A binder for this site on the Planctomycetota ribonuclease P protein component has a mixed chemical problem to solve. Aromatic and aliphatic side chains lie among lysines, arginines and a few acids, so covering the greasy surface risks taking water away from charges that then need new partners.

The target sequence: MSHTFPKSHHLLSSEQFDRVFAARKSRGDNRLVVYTLPNGLGHPRLGLVVSRKVGNAVVRNRWKRLLREAFRLNQHDLPAADIICLPRPKHTPTLESLSESLQALTRRKR

The starting binder, a nanobody of 120 residues: QLQLVESGGGLVQPGGSLRLSCEASGFTYRTGLMGWYRQAPGKQRELVAYILNGGYTDYADSVKGRFTISRDNAKNTVYLQMNSLRPEDTAIYYCAKAGVGGGELEPDYWGKGTPVTVSS

Predicted structure:
């Protein structure tokens, strides 16, 4: 019944995050900085890094919830890559705006 | 094991400059997320700046425009250039390697700290 965001689609360990950061492939807009690393798994995985500069705990939890939802709803259009999202401060997120950013920042330019 | 050793602290007059260094050793230095924190007497440790691979940096509002974080991967070293120092910058400065827990930055390795005193 429920279509949840399964753990196999999460970056969970510090080592997984470190490998993506070490690849140094990033893009950004006014909402997000996004790092990517192709993973060979046939599906994307999501990691989040929300800085305390983004806001208080309520604001940070809203960012996390909306990013996870944007990922869940759009994952069929995302590359088979490990994707780390870092919210920029001074932006009020919406599901629609984050979905746009996630798709644009992970799309290969052809 | 990752070890972080800070150096470059000292006593400086207001308006002066210092350059802090953090040399990392161990197999995990290639991680993309390093930062500087500071702790003034009687206060909680706070983030000063962090740097990612790819050049993204972020700073506490109180140090923007005065402090610059950088890295030299060949020397396994992260730097904090501190200009226009003020008495309120007085603190012990710590280098940290951050991990991620629950989607947030959480330092998981700390240096021993290097003291900085800004006083006339």

All structures and binding effects described here are computed predictions, and none has been measured. Residues are numbered sequentially along each chain, without an antibody numbering scheme, and CDR1, CDR2 and CDR3 are the binder's variable loops. Each mutant is compared with the parent sequence, meaning the best design up to that point.

## G32A

Binder G32, in CDR1, only grazes target D18 and F21. Hypothetically, would G32A make binding worse or better?

Neither, in the prediction, so the parent sequence stays. The binder shifts and A32 finds no steady contact. Binder Y56 gains a hydrogen bond to target Y35 while binder K97 loses its salt bridge to target D18, among other changes that may cancel out.

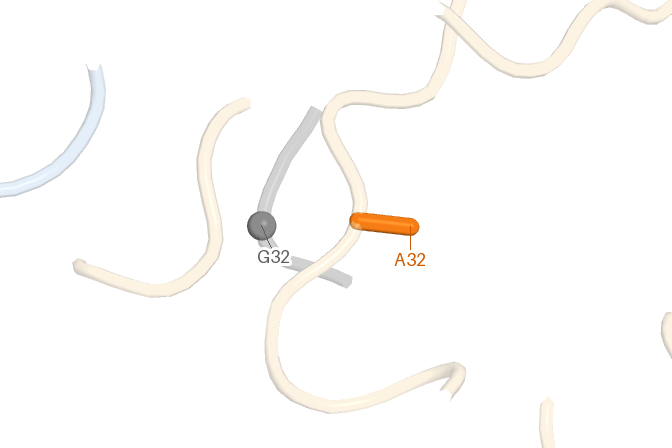
G32A, with the old binder laid onto the new pose and no target residue near enough to draw; close-ups show old side chains in gray, new ones in orange and target residues in blue. These views use one predicted model apiece and draw its polar contacts as dashes; the discussion ignores those that don't recur across predictions.

## L105Y

Binder L105, in CDR3, rests against target V49. Is binding tighter or looser after L105Y?

Looser, by prediction. The mutant cannot be placed reliably on the target. Tyrosine's rigid ring may need more room than this position offers.

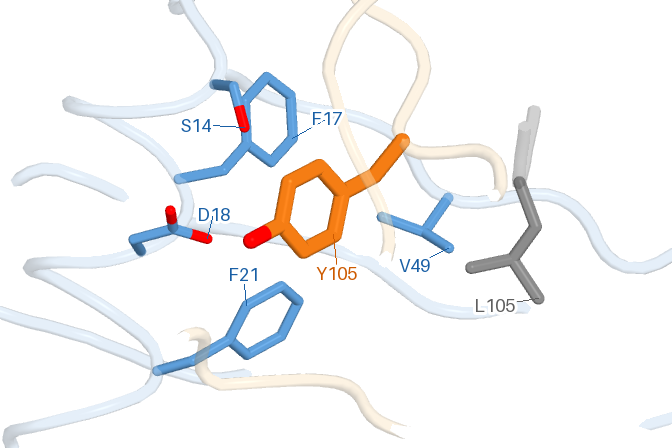
L105Y laid onto the parent's pose, with target S14, F17, D18, F21 and V49.

## V100L

Binder V100, in CDR3, nestles against target F17 and V49. What does V100L do to binding?

It impairs predicted binding, and the mutant's placement is uncertain. Both side chains are hydrophobic, so the likely issue is shape: leucine reaches farther and branches one carbon later.

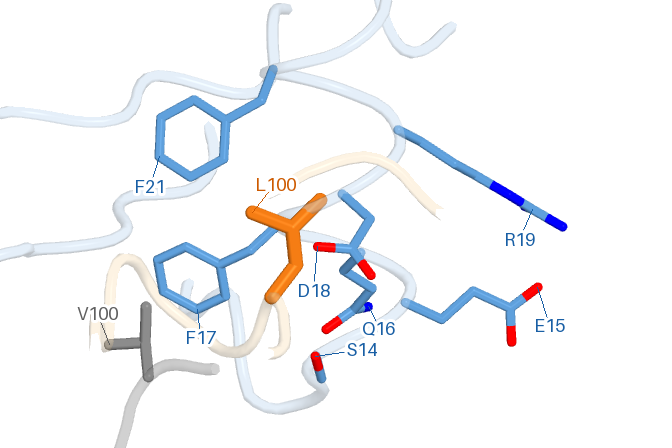
V100L laid onto the parent's pose, near target F17, D18 and F21.

## L105W

L105W puts the largest side chain where the binder's leucine meets target V49. What is the expected binding outcome?

Probably much diminished binding. No dependable pose emerges, but the greater penalty for tryptophan than for tyrosine suggests a size limit.

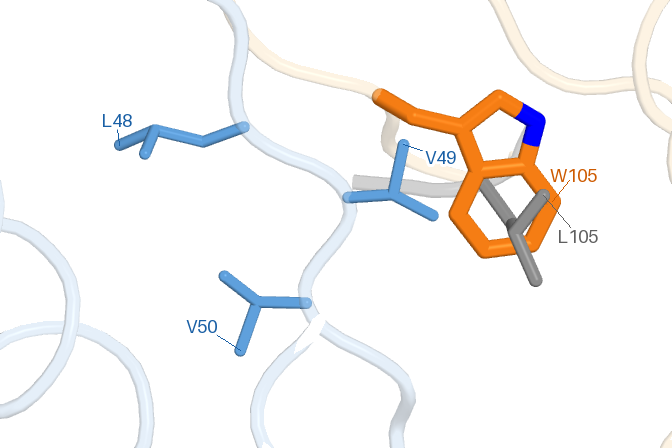
L105W with target L48, V49 and V50.

## Y50I

Binder Y50, in CDR2, only brushes target S51. Would Y50I hurt the binder's grip?

Yes, it is predicted to weaken binding, and the pose becomes doubtful. So faint a contact does not explain the loss. The ring may instead support the binder's own loops.

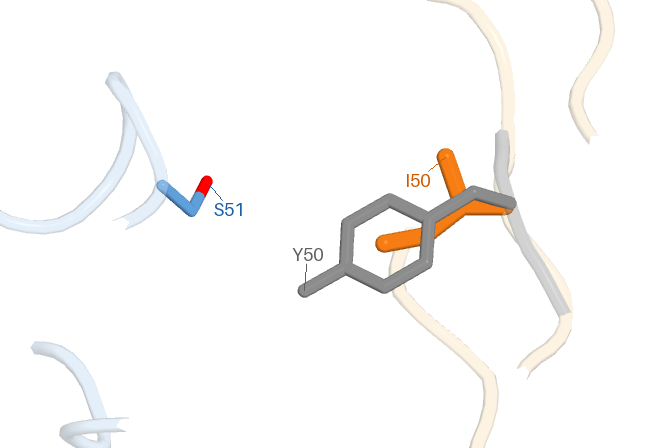
Y50I laid onto the parent's pose, beside target S51.

## T31H/G32R/Y56V

Binder T31 and G32 skim target D18, G32 also skims target F21, and binder Y56 leans on target V33. Would T31H/G32R/Y56V make binding worse or better?

Neither, as modelled, and the edits are set aside. In a shifted pose, H31 meets target E15, R32 grazes target S14 and D18, and V56 grazes target R24 and Y35. Binder K97 loses its salt bridge to D18. Gains may offset losses, but the three effects cannot be separated.

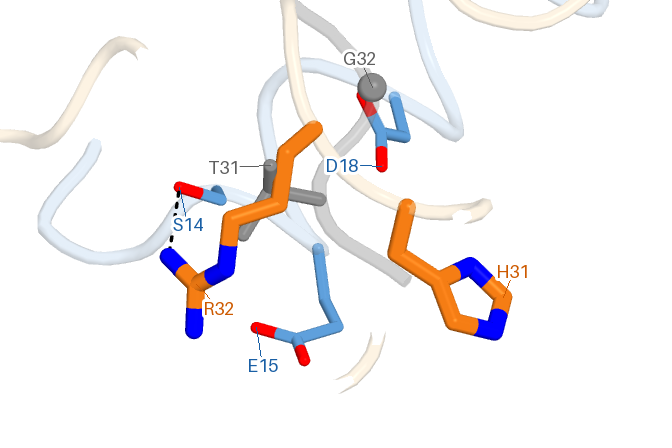
G32R and T31H with target S14, E15 and D18, the old binder laid onto the new pose.

## L52R/N53Y/L105M

Binder L52 lies against target F21, Y35 and L86, binder N53 against target F21 and R24, and binder L105 against target V49. Tighter or looser after L52R/N53Y/L105M?

Far looser, in the prediction, with no trustworthy pose. Arginine at 52 would bring a charge onto a hydrophobic patch, a plausible cost, though either of the other edits could contribute.

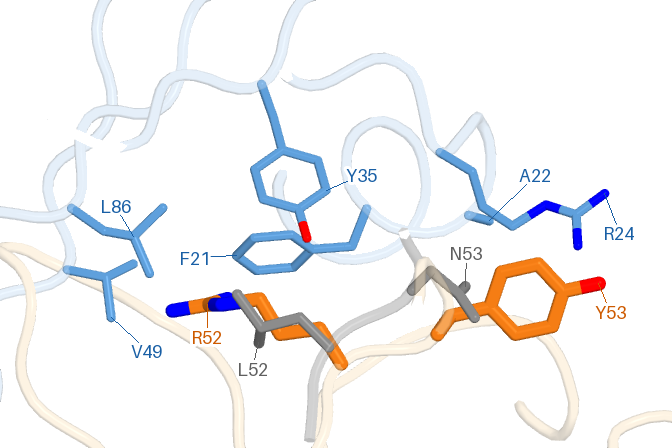
L52R and N53Y laid onto the parent's pose, near target F21, R24, Y35 and L86.

## G103L

Binder G103, in CDR3, forms a backbone-to-backbone hydrogen bond with target V50. What does G103L do to binding?

It severely impairs computed binding and leaves the pose unresolved. Glycine has no side chain and can adopt unusual backbone angles, and either property may be what lets the two main chains meet.

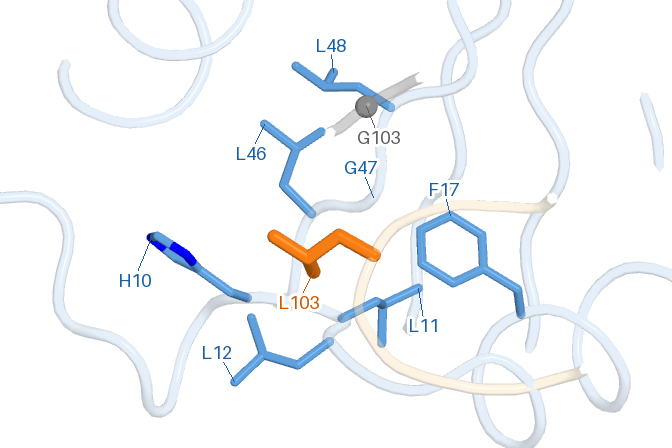
G103L laid onto the parent's pose, near target L12, F17 and L48.

## G101R

Binder G101, in the same loop, has no lasting contact with the target. What binding outcome is expected from G101R?

Probably improved binding, and G101R enters the parent sequence. R101 has no steady partner either, so direct contacts do not explain the gain. Elsewhere, binder K64 no longer sits near the like charge of target K53. Replacing a glycine might also make the loop less floppy.

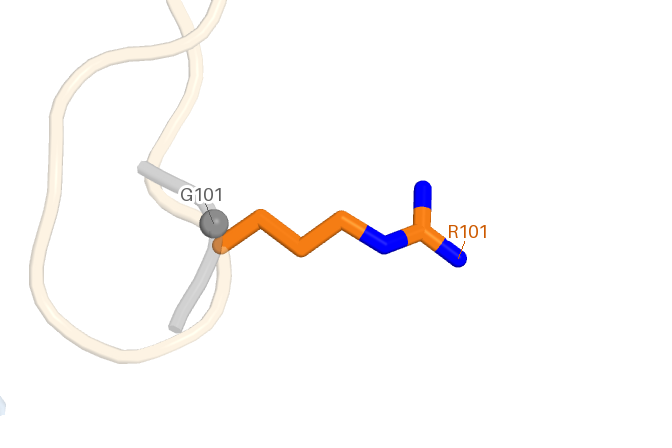
G101R, with no target residue near enough to draw.

## N53E/K97R/E104W

Binder N53 now touches target F21 and A22 and has a backbone hydrogen bond with target R24. Binder K97 forms a salt bridge with target D18, as binder E104 does with target R60 and K64. Would N53E/K97R/E104W hurt the grip?

Yes, predicted binding is far weaker, and no reliable pose is found. Tryptophan cannot replace the acid's salt bridges, which is one likely cost among three simultaneous changes.

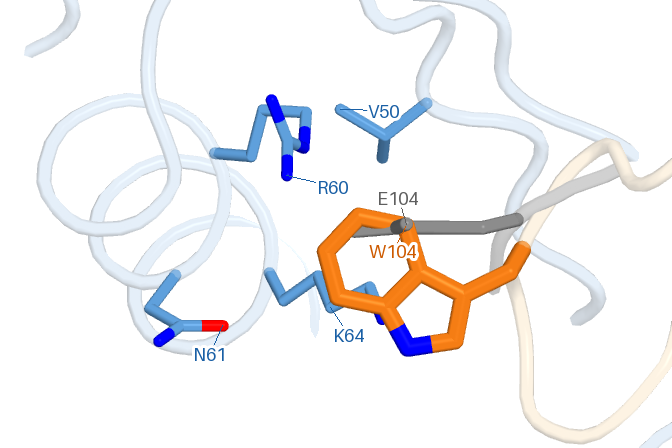
E104W with target V50, R60, N61 and K64.

## G32A alongside R101

In the parent sequence carrying R101, binder G32 just grazes target D18. Would G32A make binding worse or better here?

Neither, according to the prediction, and the edit is not kept. A32 lightly brushes target D18 and F21, probably burying too little surface to matter by itself.

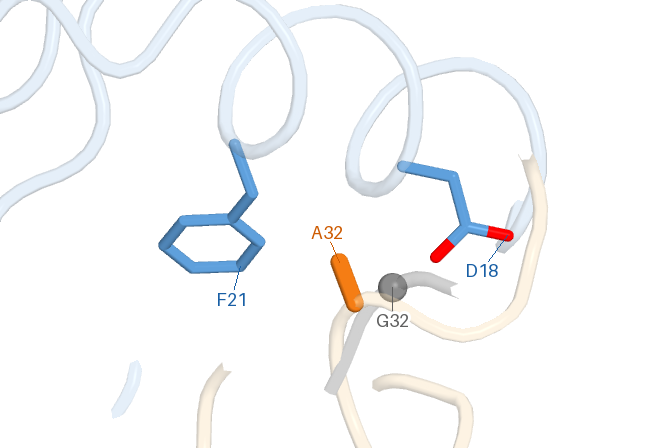
G32A with target D18 and F21.

## L52I

Binder L52, in CDR2, covers target F21, Y35 and L86. Tighter or looser after L52I?

Neither, really: computed binding holds level and the parent sequence stays. I52 covers the same residues, suggesting that this patch accepts either isomer. Binder N53 gains a backbone hydrogen bond with target Y35, while binder K64 again approaches target K53.

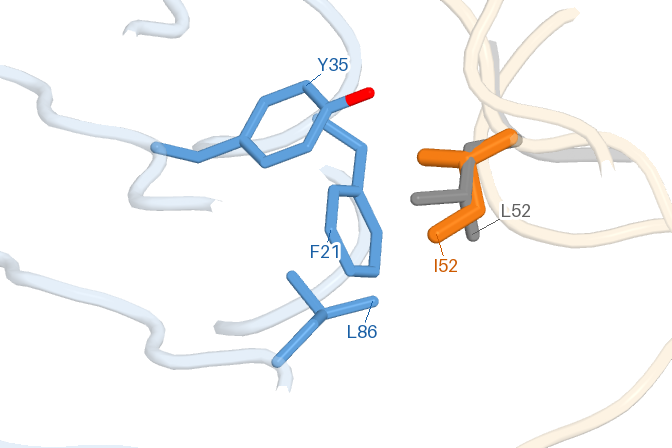
L52I with target F21, Y35 and L86.

## G32M/G102L/G103D

Binder G32 skims target D18, while binder G102 and G103 make backbone hydrogen bonds with target K64 and V50, respectively. What does G32M/G102L/G103D do to binding?

It greatly impairs modelled binding, with no credible placement. Side chains at 102 and 103 may crowd or reshape the loop. That fits the G103L result, although no edit is isolated here.

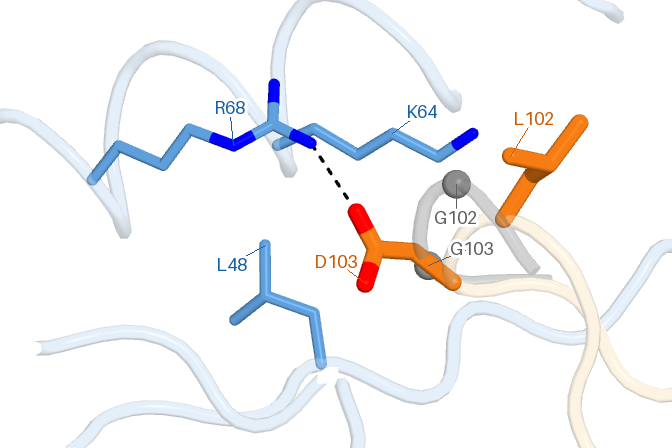
G103D and G102L with target L48, K64 and R68.

## E104Y

Binder E104 lies against target R60 and K64 and pairs with both charges. What is the expected outcome of E104Y?

Probably diminished binding. In a shifted pose, Y104 contacts target L48, K64 and R68 and hydrogen-bonds to R68. The acid's salt bridges are gone, as are the links from binder K97, V100 and G102 to target D18, V49 and K64, respectively. New packing apparently cannot repay those losses.

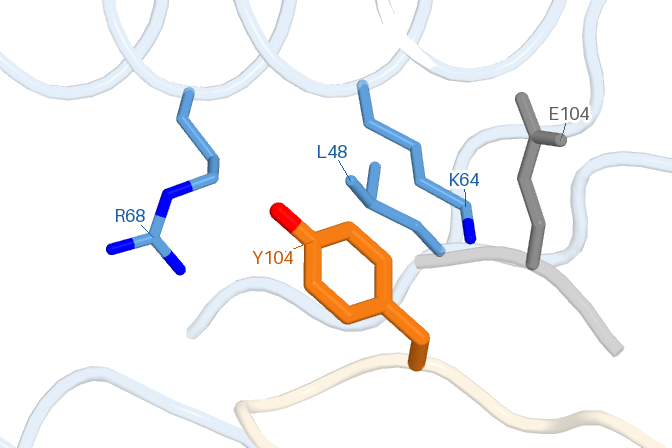
E104Y with target L48, K64 and R68, the old binder laid onto the new pose.

## G32A/L52I/A98L

Binder G32 grazes target D18, binder L52 covers target F21, Y35 and L86, and binder A98, in CDR3, has no steady target contact. Would G32A/L52I/A98L hurt the grip?

No, it is predicted to improve it, and all three edits join the parent sequence. A32 now presses on F21, I52 keeps F21 and Y35, and L98 finds no lasting target partner. G32A and L52I are each neutral alone, so the gain may come from L98 bracing the binder or from the combination. A98L is not tested separately.

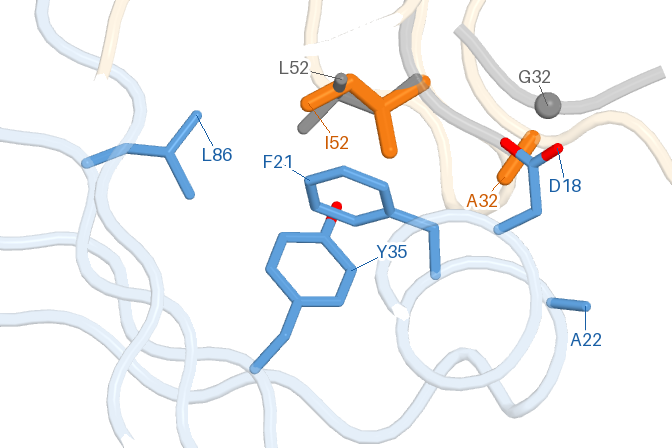
L52I and G32A with target D18, F21, A22, Y35 and L86.

## G103R

G103R adds a long, charged side chain where the binder's backbone bonds to that of target V50. Would it make binding worse or better?

Far worse, by prediction, and the pose is uncertain. Leucine and arginine differ chemically yet both cost heavily, which points to the loss of glycine itself.

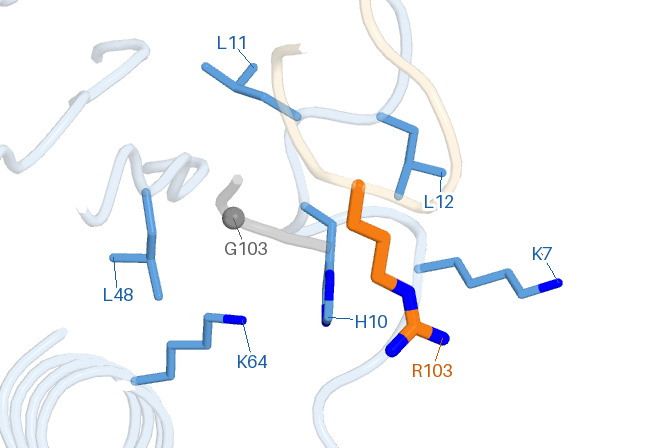
G103R laid onto the parent's pose, near target K7, L12, L48 and K64.

## L105V

Binder L105 still sits against target V49. Tighter or looser after L105V?

Tighter, as computed, and L105V enters the parent sequence. V105 only just reaches V49, so added contact is not the explanation. Given the penalties for tyrosine and tryptophan, a smaller side chain may let CDR3 settle with less crowding.

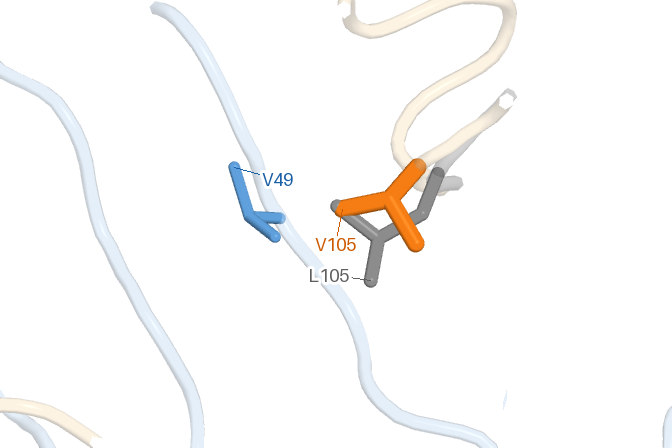
L105V beside target V49.

## R30S/N53G/D108G

Binder R30 brushes target D18. Binder N53 rests on target R24 and has a backbone hydrogen bond with target Y35, and binder D108 hydrogen-bonds to target S14. What does R30S/N53G/D108G do to binding?

It impairs predicted binding. S30 and G108 hold no steady contacts, G53 merely grazes target F21, and binder A32 and L33 lose their packing against that ring. New contacts from binder T31 and K97 to target A22 and S14 seem too little to compensate. No single edit can be blamed.

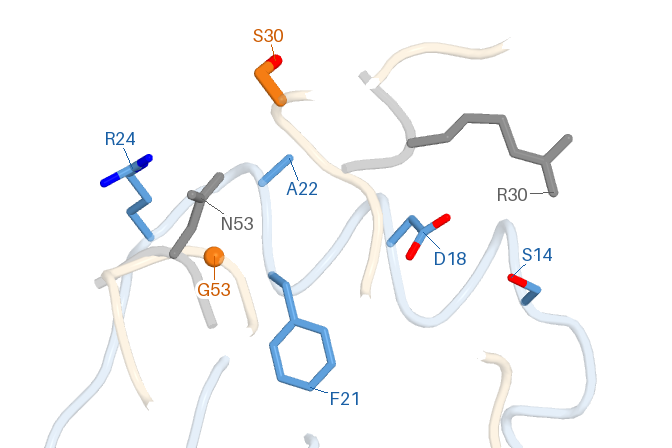
N53G and R30S with target S14, D18, F21, A22 and R24.

## Y50Q

Binder Y50 now lightly touches target V49 and S51. What binding outcome is expected from Y50Q?

Probably diminished binding. Q50 has no steady target contact. Although binder T57 gains a backbone hydrogen bond with target K53, binder I52 and E104 lose packing against target Y35 and R60, respectively. With isoleucine also unfavorable, the tyrosine may be helping to position its neighbors.

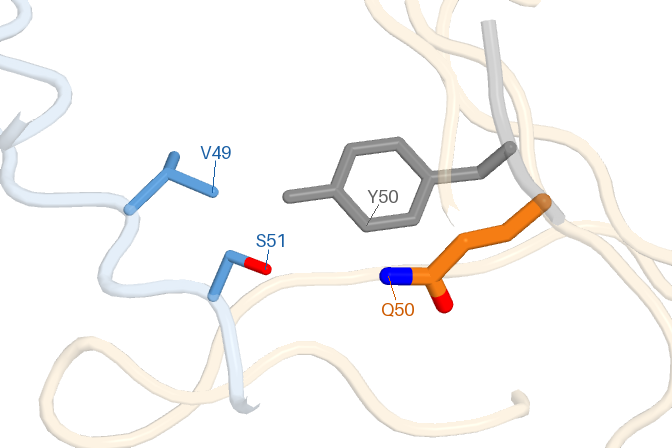
Y50Q with target V49 and S51.

## What this target wants

The best design overall carries G32A/L52I/A98L/G101R/L105V. Its predicted binding is far better than that of the starting design, and its interface is modelled with moderate confidence.

Its sequence: QLQLVESGGGLVQPGGSLRLSCEASGFTYRTALMGWYRQAPGKQRELVAYIINGGYTDYADSVKGRFTISRDNAKNTVYLQMNSLRPEDTAIYYCAKLGVRGGEVEPDYWGKGTPVTVSS

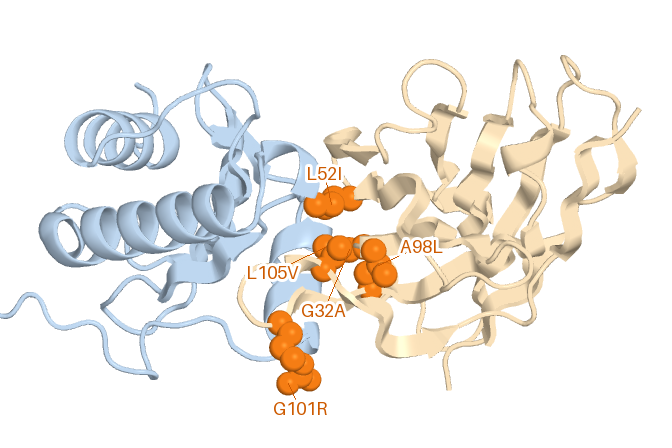
The whole final complex, with the target in pale blue, the binder in pale orange and side chains that differ from the start as orange spheres.

The predictions favor a compact CDR3 that lies close to the target. Binder G103 bonds to the backbone of target V50, and binder G102 makes a backbone hydrogen bond with target K64, though only G103 is tested alone. Valine is preferred to the larger side chains tried at binder 100, against target F17 and V49, and at binder 105, beside V49.

Around target F21 and Y35, they favor small to medium hydrophobic side chains: binder A32, L33 and either isoleucine or leucine at 52. They also favor opposite charges across the interface, most clearly an acid at binder 104 facing target R60 and K64. In the final model, binder K97 likewise pairs with target D18, and binder D61 with target K53.

Some favored residues, notably binder Y50 and R101, have little or no steady contact with the target, so a sparse contact does not mark a position as free to change. The edits to avoid, on these predictions, are a side chain at binder 103, extra bulk at 100 or 105, an aromatic ring in place of the acid at 104, and removal of the tyrosine at 50.